Side-chain preferences of a nanobody against the bactofilin CcmA

The surface that the nanobody covers lies near the C-terminal end of CcmA, a bactofilin from Paracoccaceae, and consists mainly of β-strands with adjoining loops. All structures and binding outcomes described here come from computation, and none has been measured.

The target sequence, which may be one domain of the protein, is MSNSSPAGKSVLASDLKITGDIVSKGSIEVMGEIDGSITADSVIVSHEGNVKGTIAAKTVDMRGSMNGKVDSGTLTLRSAAQVTAEVVYTTLSIESGAQVEGSFKIKKA

The starting nanobody is EVQLVESGGGLVQAGESLRLSCAASGSISGILEMGWYRQPPGKQREGVAAIVLEENRAYAESVKGRFAISKANAKNTVYLQMNSLRPEDTAVYYCKVLLGSVNYWGQGTQVTVSS

Structure prediction before any mutation:
């Protein structure tokens, strides 16, 4: 039987406010407020989530608010997303209603 | 369904310009992203330029300042103006449209830049 687990998922609850740098090899779901940087394999910013600073990940699923910079491979912008950022991406998926102000830059995979 | 037709490719000398066009037809209301990818000889397809959410322009760093993307809303047509072409820009250029959750691709048009 297998004893190994996949990389973990961290959920930053809606009442949490973090200032600083967050690093994970797994997934991070932001439901609270982050002021700083997030580096992970996968980041979800939930509808309640609010990130100011930098997100760097292979995948980013943006459902909430972002101000600063997003550097991702696959970026999904959901209908409630509110993004004011420099956005760097390889692949983009967008739902109608997403709002973005800032800049877009395409990067190589 | 959506059909994309690219045109404007060809053979040019380094330093010259080309303008590509991509006309979209079919059920095309609500385009979320429209733009261009390219596949250089022996390399993987890479993004070049796109219009995102109607007014946001995205460029690969290698073409920024030389290429300009524009859209004719009444015609559902996107253009790629390619100035100061280099041999490294040689590739098959593909139009892409994101509509709803689905990406649609054109058949490609060859651009060859000789020194």
């Amino acid at each position: 039987m297998s004893n190994s687990s996949p990389a973990g998922k961290s959920v930053l609850a809606s009442d949490l406010k973090i200032t600083g740098d967050i690093v994970s090899k797994g997934s991070i779901e932001v439901m609270g407020e982050i002021d700083g940087s997030i580096t992970a394999d996968s980041v979800i910013v939930s509808h309640e989530g609010n990130v100011k600073g930098t997100i760097a990940a292979k995948t980013v699923d943006m459902r909430g608010s972002m101000n600063g910079k997003v550097d991702s491979g696959t970026l999904t912008l959901r209908s409630a997303a509110q993004v004011t950022a420099e956005v760097v991406y390889t692949t983009l998926s967008i739902e109608s209603g997403a709002q973005v102000e800032g800049s877009f830059k395409i990067k190589k995979a | 369904e959506v059909q994309l037709v690219e045109s404007g490719g060809g053979l040019v000398q380094a330093g010259e310009s080309l303008r590509l066009s991509c006309a979209a037809s079919g059920s095309i209301s609500g385009i979320l992203e429209m733009g261009w990818y390219r596949q250089p000889p022996g390399k993987q397809r890479e993004g070049v330029a796109a219009i995102v959410l109607e007014e946001n322009r995205a460029y690969a760093e290698s073409v920024k300042g030389r290429f300009a993307i524009s859209k004719a809303n009444a015609k559902n047509t996107v253009y790629l103006q390619m100035n100061s072409l280099r041999p490294e820009d040689t590739a098959v250029y593909y139009c892409k449209v994101l509509l709803g959750s689905v990406n649609y691709w054109g058949q490609g048009t060859q651009v060859t830049v000789s020194s």

Numbering is sequential along each chain and follows no antibody scheme. At the outset, the binder's CDR2 lies against target Y89, L92, I94, V100, F104 and I106, while L32 of CDR1 and L98 of CDR3 also meet I94. Framework residues E46 and E61 form salt bridges with target K108 and K105. Substitutions always refer to the binder, and each mutant is built on and compared with the template, the best design so far.

The first mutant combines V52I and N56F in CDR2, where V52 rests on target L92 and F104, and N56 on F104. It is predicted to bind far better and becomes the template. I52 now reaches Y89 as well, and F56 spreads across target V100, E101, G102 and F104, although binder L98 leaves I94. Both larger side chains probably bury more nonpolar surface, but their shares of the gain cannot be separated.

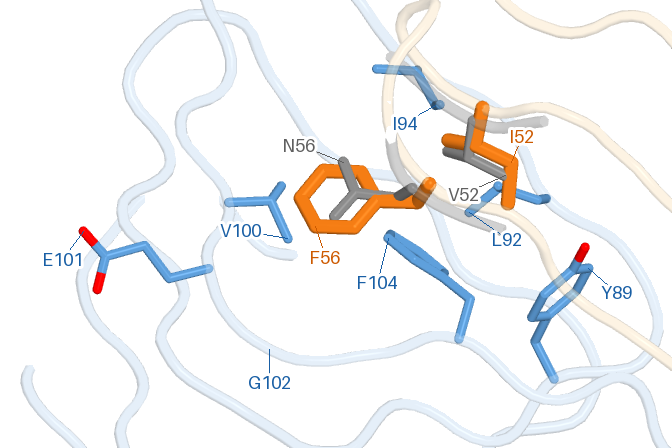
V52I and N56F near target Y89, L92, V100 and F104, with old side chains gray, new ones orange and target residues blue. Each close-up shows one of several predicted models, with close polar atoms joined by dashes; the text goes by what most predictions agree on, which may be fewer bonds.

Next come E55R in CDR2 and G100S in CDR3. E55 has no stable partner, and G100 only grazes target I94. By the model, this mutant is far more likely to bind, and both substitutions are carried forward. R55 forms a salt bridge with target E101 and a hydrogen bond to the backbone of V100. S100 makes no lasting contact, while L98 returns to I94. Replacing a negative charge with a positive one beside a target glutamate is the likeliest explanation.

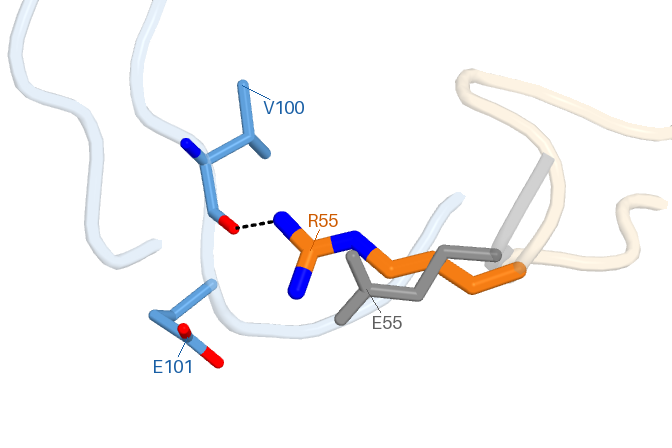
E55R beside target V100 and E101.

R55L and Y59E alter that arginine and a CDR2 tyrosine whose backbone hydrogen-bonds to that of target I106. Predicted binding is much weaker, so the template stands. E59 keeps the backbone bond, but L55 no longer engages the target. Leucine can supply neither a charge nor a side-chain hydrogen bond, which may account for much of the loss.

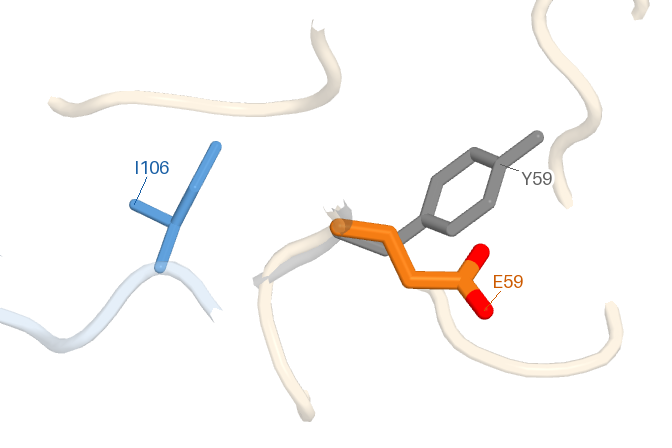
Y59E beside target I106.

A50M and S101N change two peripheral residues: A50 brushes target Y89 and I106, and S101 brushes E95. The pair is expected to make little difference and is not kept. M50 remains marginal, N101 lightly touches I94 and E95, and binder E33 settles against L92. Neither longer side chain appears to find a substantial partner.

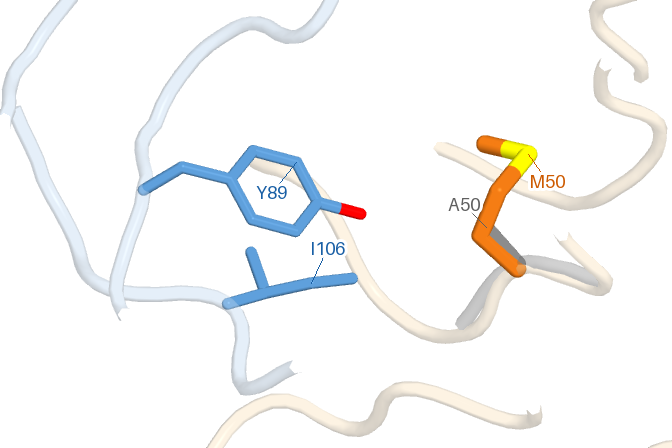
A50M near target Y89 and I106.

In the mutant with I52S and K96Y, the original isoleucine sits against target Y89, L92 and F104, and the CDR3 lysine just reaches L92. The model makes binding far less likely, and both are discarded. No reliable complex emerges, so new contacts cannot be read. A small polar serine would plausibly leave the hydrophobic patch unfilled, though the tyrosine may also interfere.

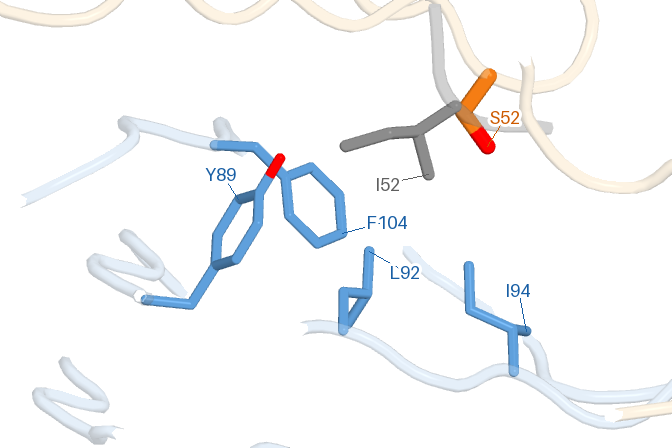
I52S, superposed on the earlier design's pose, with target Y89, L92, I94 and F104.

L53I accompanies Y59A. In the template, L53 contacts target I94 and V100, and Y59 makes its backbone bond to I106. This combination is predicted to bind far worse and is set aside. I53 keeps I94 but loses V100, binder L98 comes away from I94, and A59 preserves the backbone bond. Isoleucine branches closer to the main chain than leucine and may fit this spot poorly, although losing the tyrosine ring could also matter.

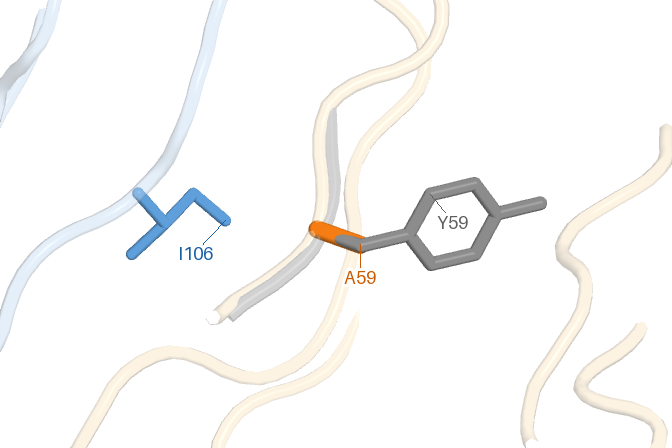
Y59A beside target I106.

R55Y replaces the arginine that holds target V100 and E101, and S101T the serine at the fringe of E95. Together they are expected to hurt greatly, leaving the template unchanged. The binder's placement becomes uncertain. Tyrosine can donate a hydrogen bond but cannot make the salt bridge, which again suggests that the charge is useful.

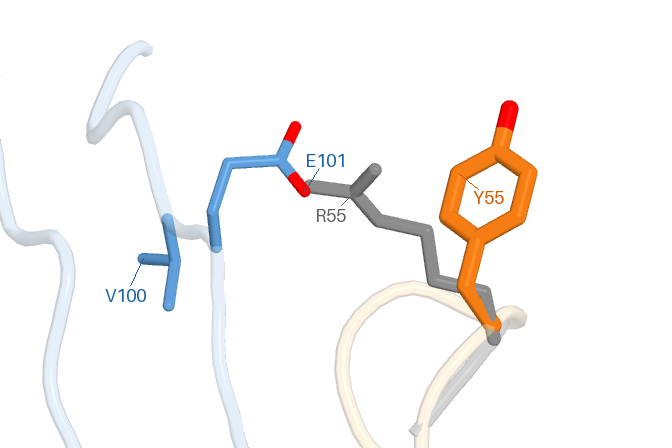
R55Y, superposed on the earlier design's pose, with target V100 and E101.

L53I, at the leucine touching target I94 and V100, is then paired with A58P, at a CDR2 alanine nestled against Y89, F104 and I106. The mutant is predicted to bind much more weakly and is dropped. I53 scarcely reaches I94, and P58 loses Y89. Binder K96 gains a hydrogen bond to the backbone of L92, but F56 leaves E101, the Y59–I106 backbone bond breaks, and E61 parts from K105. Proline lacks an amide hydrogen and restricts the main chain, so it may distort this stretch of CDR2.

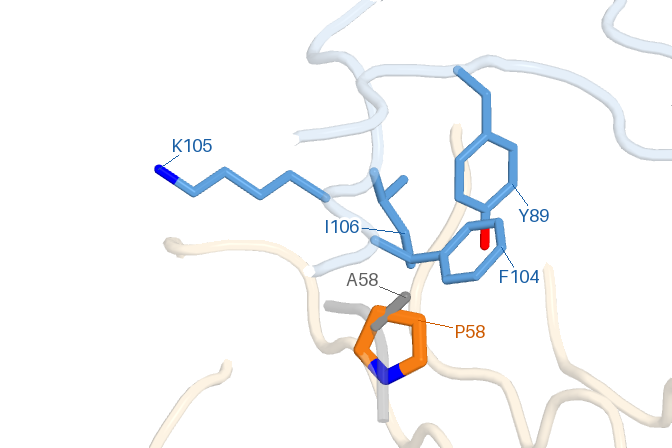
A58P with target Y89, F104, K105 and I106.

R57P and L98N involve a CDR2 arginine that skims target F104 and a CDR3 leucine that now lies on S93 and I94. The prediction is for worse binding, and neither is retained. P57 still skims F104, while N98 holds S93 and I94 only loosely and binder L32 picks up S96. A polar amide is probably a poorer partner for I94 than leucine is.

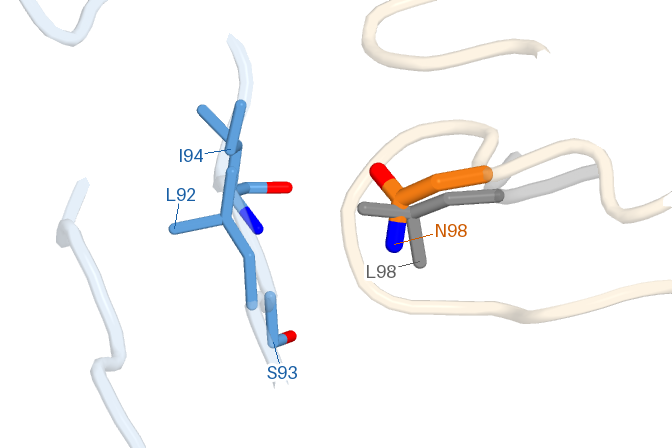
L98N with target L92, S93 and I94.

With R55P and L98D, the substitutions fall on the arginine paired with target E101 and the leucine on S93 and I94. This mutant is far less likely to bind, by the model, and the template stays. There is no dependable structure to inspect. Removing the salt bridge and putting a carboxylate beside a hydrophobic side chain could each be costly.

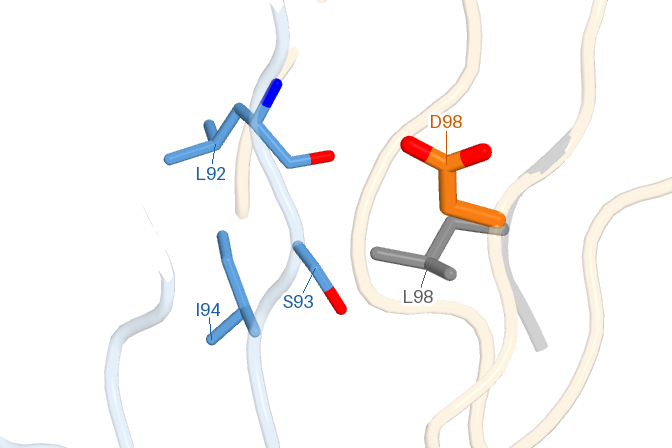
L98D, superposed on the earlier design's pose, with target L92, S93 and I94.

I52V restores the starting residue where isoleucine meets target Y89, L92 and F104, and R57T changes the arginine at the edge of F104. The pair is expected to hurt and is not adopted. V52 keeps L92 and F104 but falls short of Y89, T57 remains peripheral, and the salt bridge from binder E61 to K105 disappears. Isoleucine's extra carbon seems useful for reaching Y89, though the threonine may share in the loss.

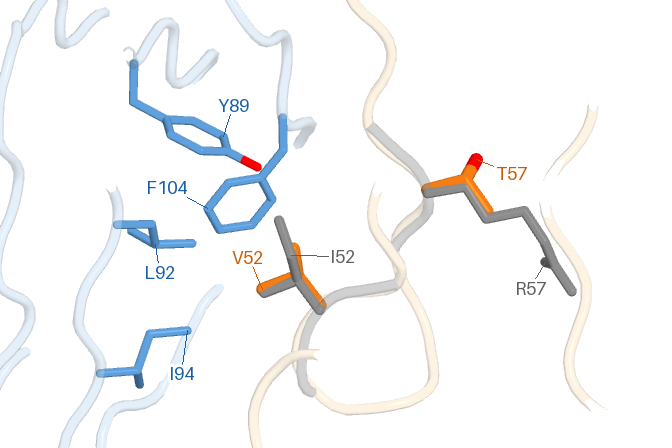
I52V and R57T with target Y89, L92, I94 and F104.

I52F and R57Y put aromatic rings at the same positions, one against target Y89, L92 and F104, the other just touching F104. Binding is predicted to be far worse, so the template is kept. The model cannot place this mutant with confidence. Phenylalanine may be too bulky at 52, in which case fit matters as well as hydrophobicity.

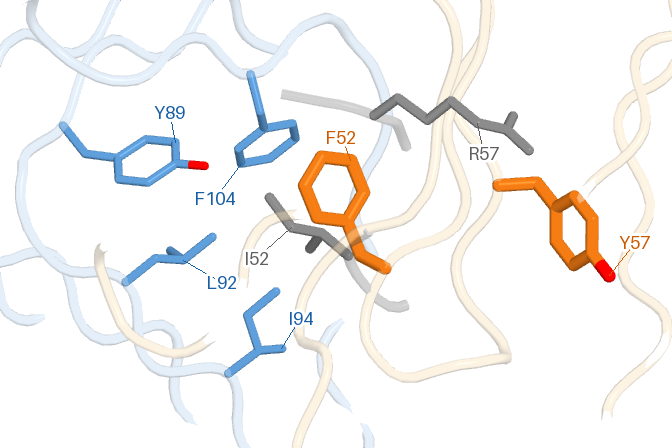
I52F and R57Y with target Y89, L92, I94 and F104.

A58L and Y59M change the alanine facing target Y89, F104 and I106 and the tyrosine bonded to the I106 backbone. The model finds binding much less likely, and the mutant is abandoned. No trustworthy arrangement is obtained. Leucine may crowd a space that alanine already fills, pushing the neighbouring backbones apart.

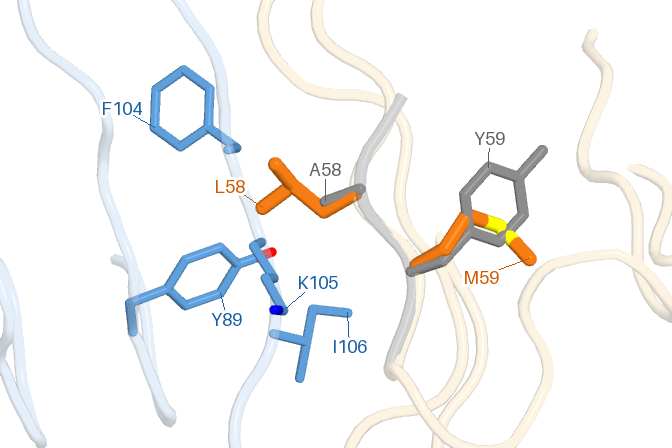
A58L and Y59M, superposed on the earlier design's pose, with target Y89, F104, K105 and I106.

I28T alters a CDR1 residue with no steady hold on the target, and L98M the leucine on target S93 and I94. The mutant is predicted to bind more tightly and becomes the template. T28 stays out of the interface, and M98 keeps both partners. Nearby, binder S100 hydrogen-bonds to the backbone of S96, while S101 bonds to S93 and pairs backbone to backbone with I94. Flexible, unbranched methionine may let CDR3 settle closer, although an indirect effect of T28 cannot be excluded.

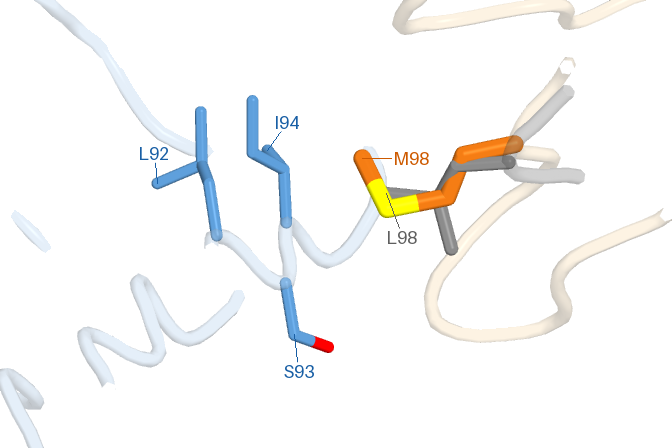
L98M with target L92, S93 and I94.

F56I and M98E replace the ring spanning target V100, E101, G102 and F104 and the methionine on S93 and I94. They are expected to hurt considerably and are rejected. I56 retains only V100 and F104. E98 contacts S93 and hydrogen-bonds to it and to the I94 backbone, but the bonds from binder S100 and S101 vanish. Its new polar contacts apparently cannot offset the lost packing and the loosened CDR3.

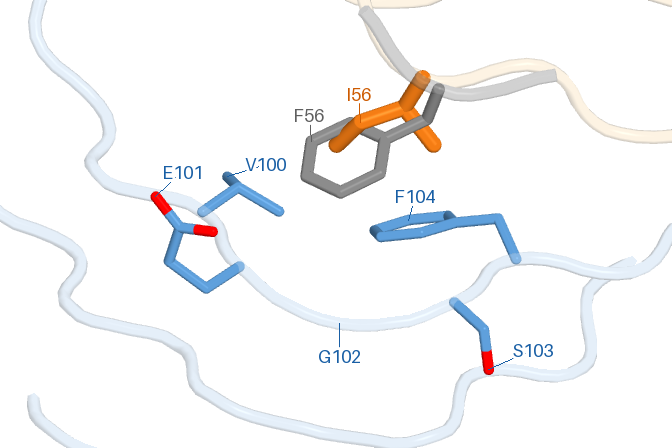
F56I with target V100, E101, G102, S103 and F104.

I52V is combined with A58D, changing the isoleucine on target Y89, L92 and F104 and the alanine on Y89, F104 and I106. Predicted binding falls sharply, and the template is unchanged. No convincing complex forms in the model. Since valine was compatible with a defined complex earlier, the likelier cause is an aspartate charge forced among nonpolar side chains.

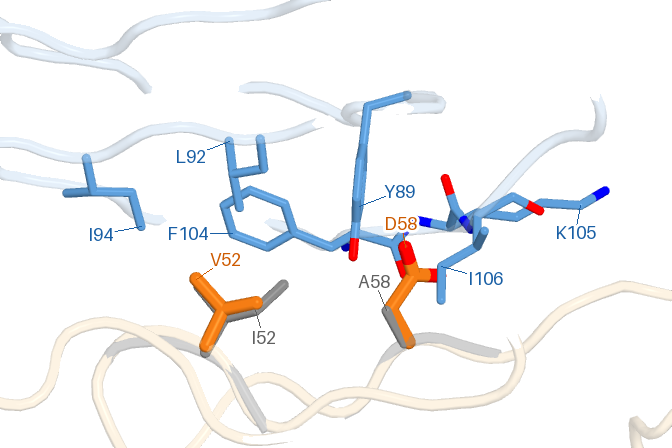
A58D and I52V, superposed on the earlier design's pose, with target Y89, L92, F104 and I106.

The best design overall carries I28T, V52I, E55R, N56F, L98M and G100S. It has a confidently modelled interface and is predicted to bind far better than the starting nanobody.

Its sequence is EVQLVESGGGLVQAGESLRLSCAASGSTSGILEMGWYRQPPGKQREGVAAIILERFRAYAESVKGRFAISKANAKNTVYLQMNSLRPEDTAVYYCKVMLSSVNYWGQGTQVTVSS

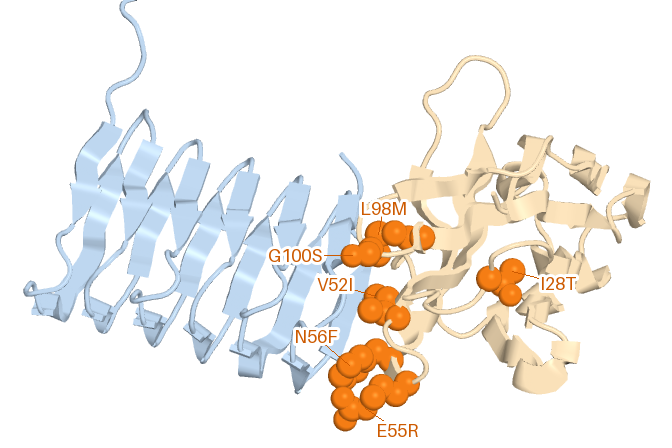
The whole final complex, with the target pale blue, the binder pale orange and side chains that differ from the start as orange spheres.

The predictions favor a closely fitted, largely hydrophobic CDR2, with the caveat that every substitution was tested in a pair. On the binder, this means isoleucine at 52 for target Y89, L92 and F104, leucine at 53 for I94 and V100, phenylalanine at 56 across V100 to F104, and a small alanine at 58. Arginine at 55 complements target E101. Position 59 bonds to I106 through its backbone, yet every mutant lacking its tyrosine is predicted to bind worse, which the contacts at that position do not explain. In CDR3, the model favors methionine at 98 against S93 and I94, with serines at 100 and 101 providing hydrogen bonds. The changes to avoid, by these predictions, are smaller or aromatic residues at 52, loss of the positive charge at 55, bulk, charge or proline at 58, and polar or acidic side chains at 98.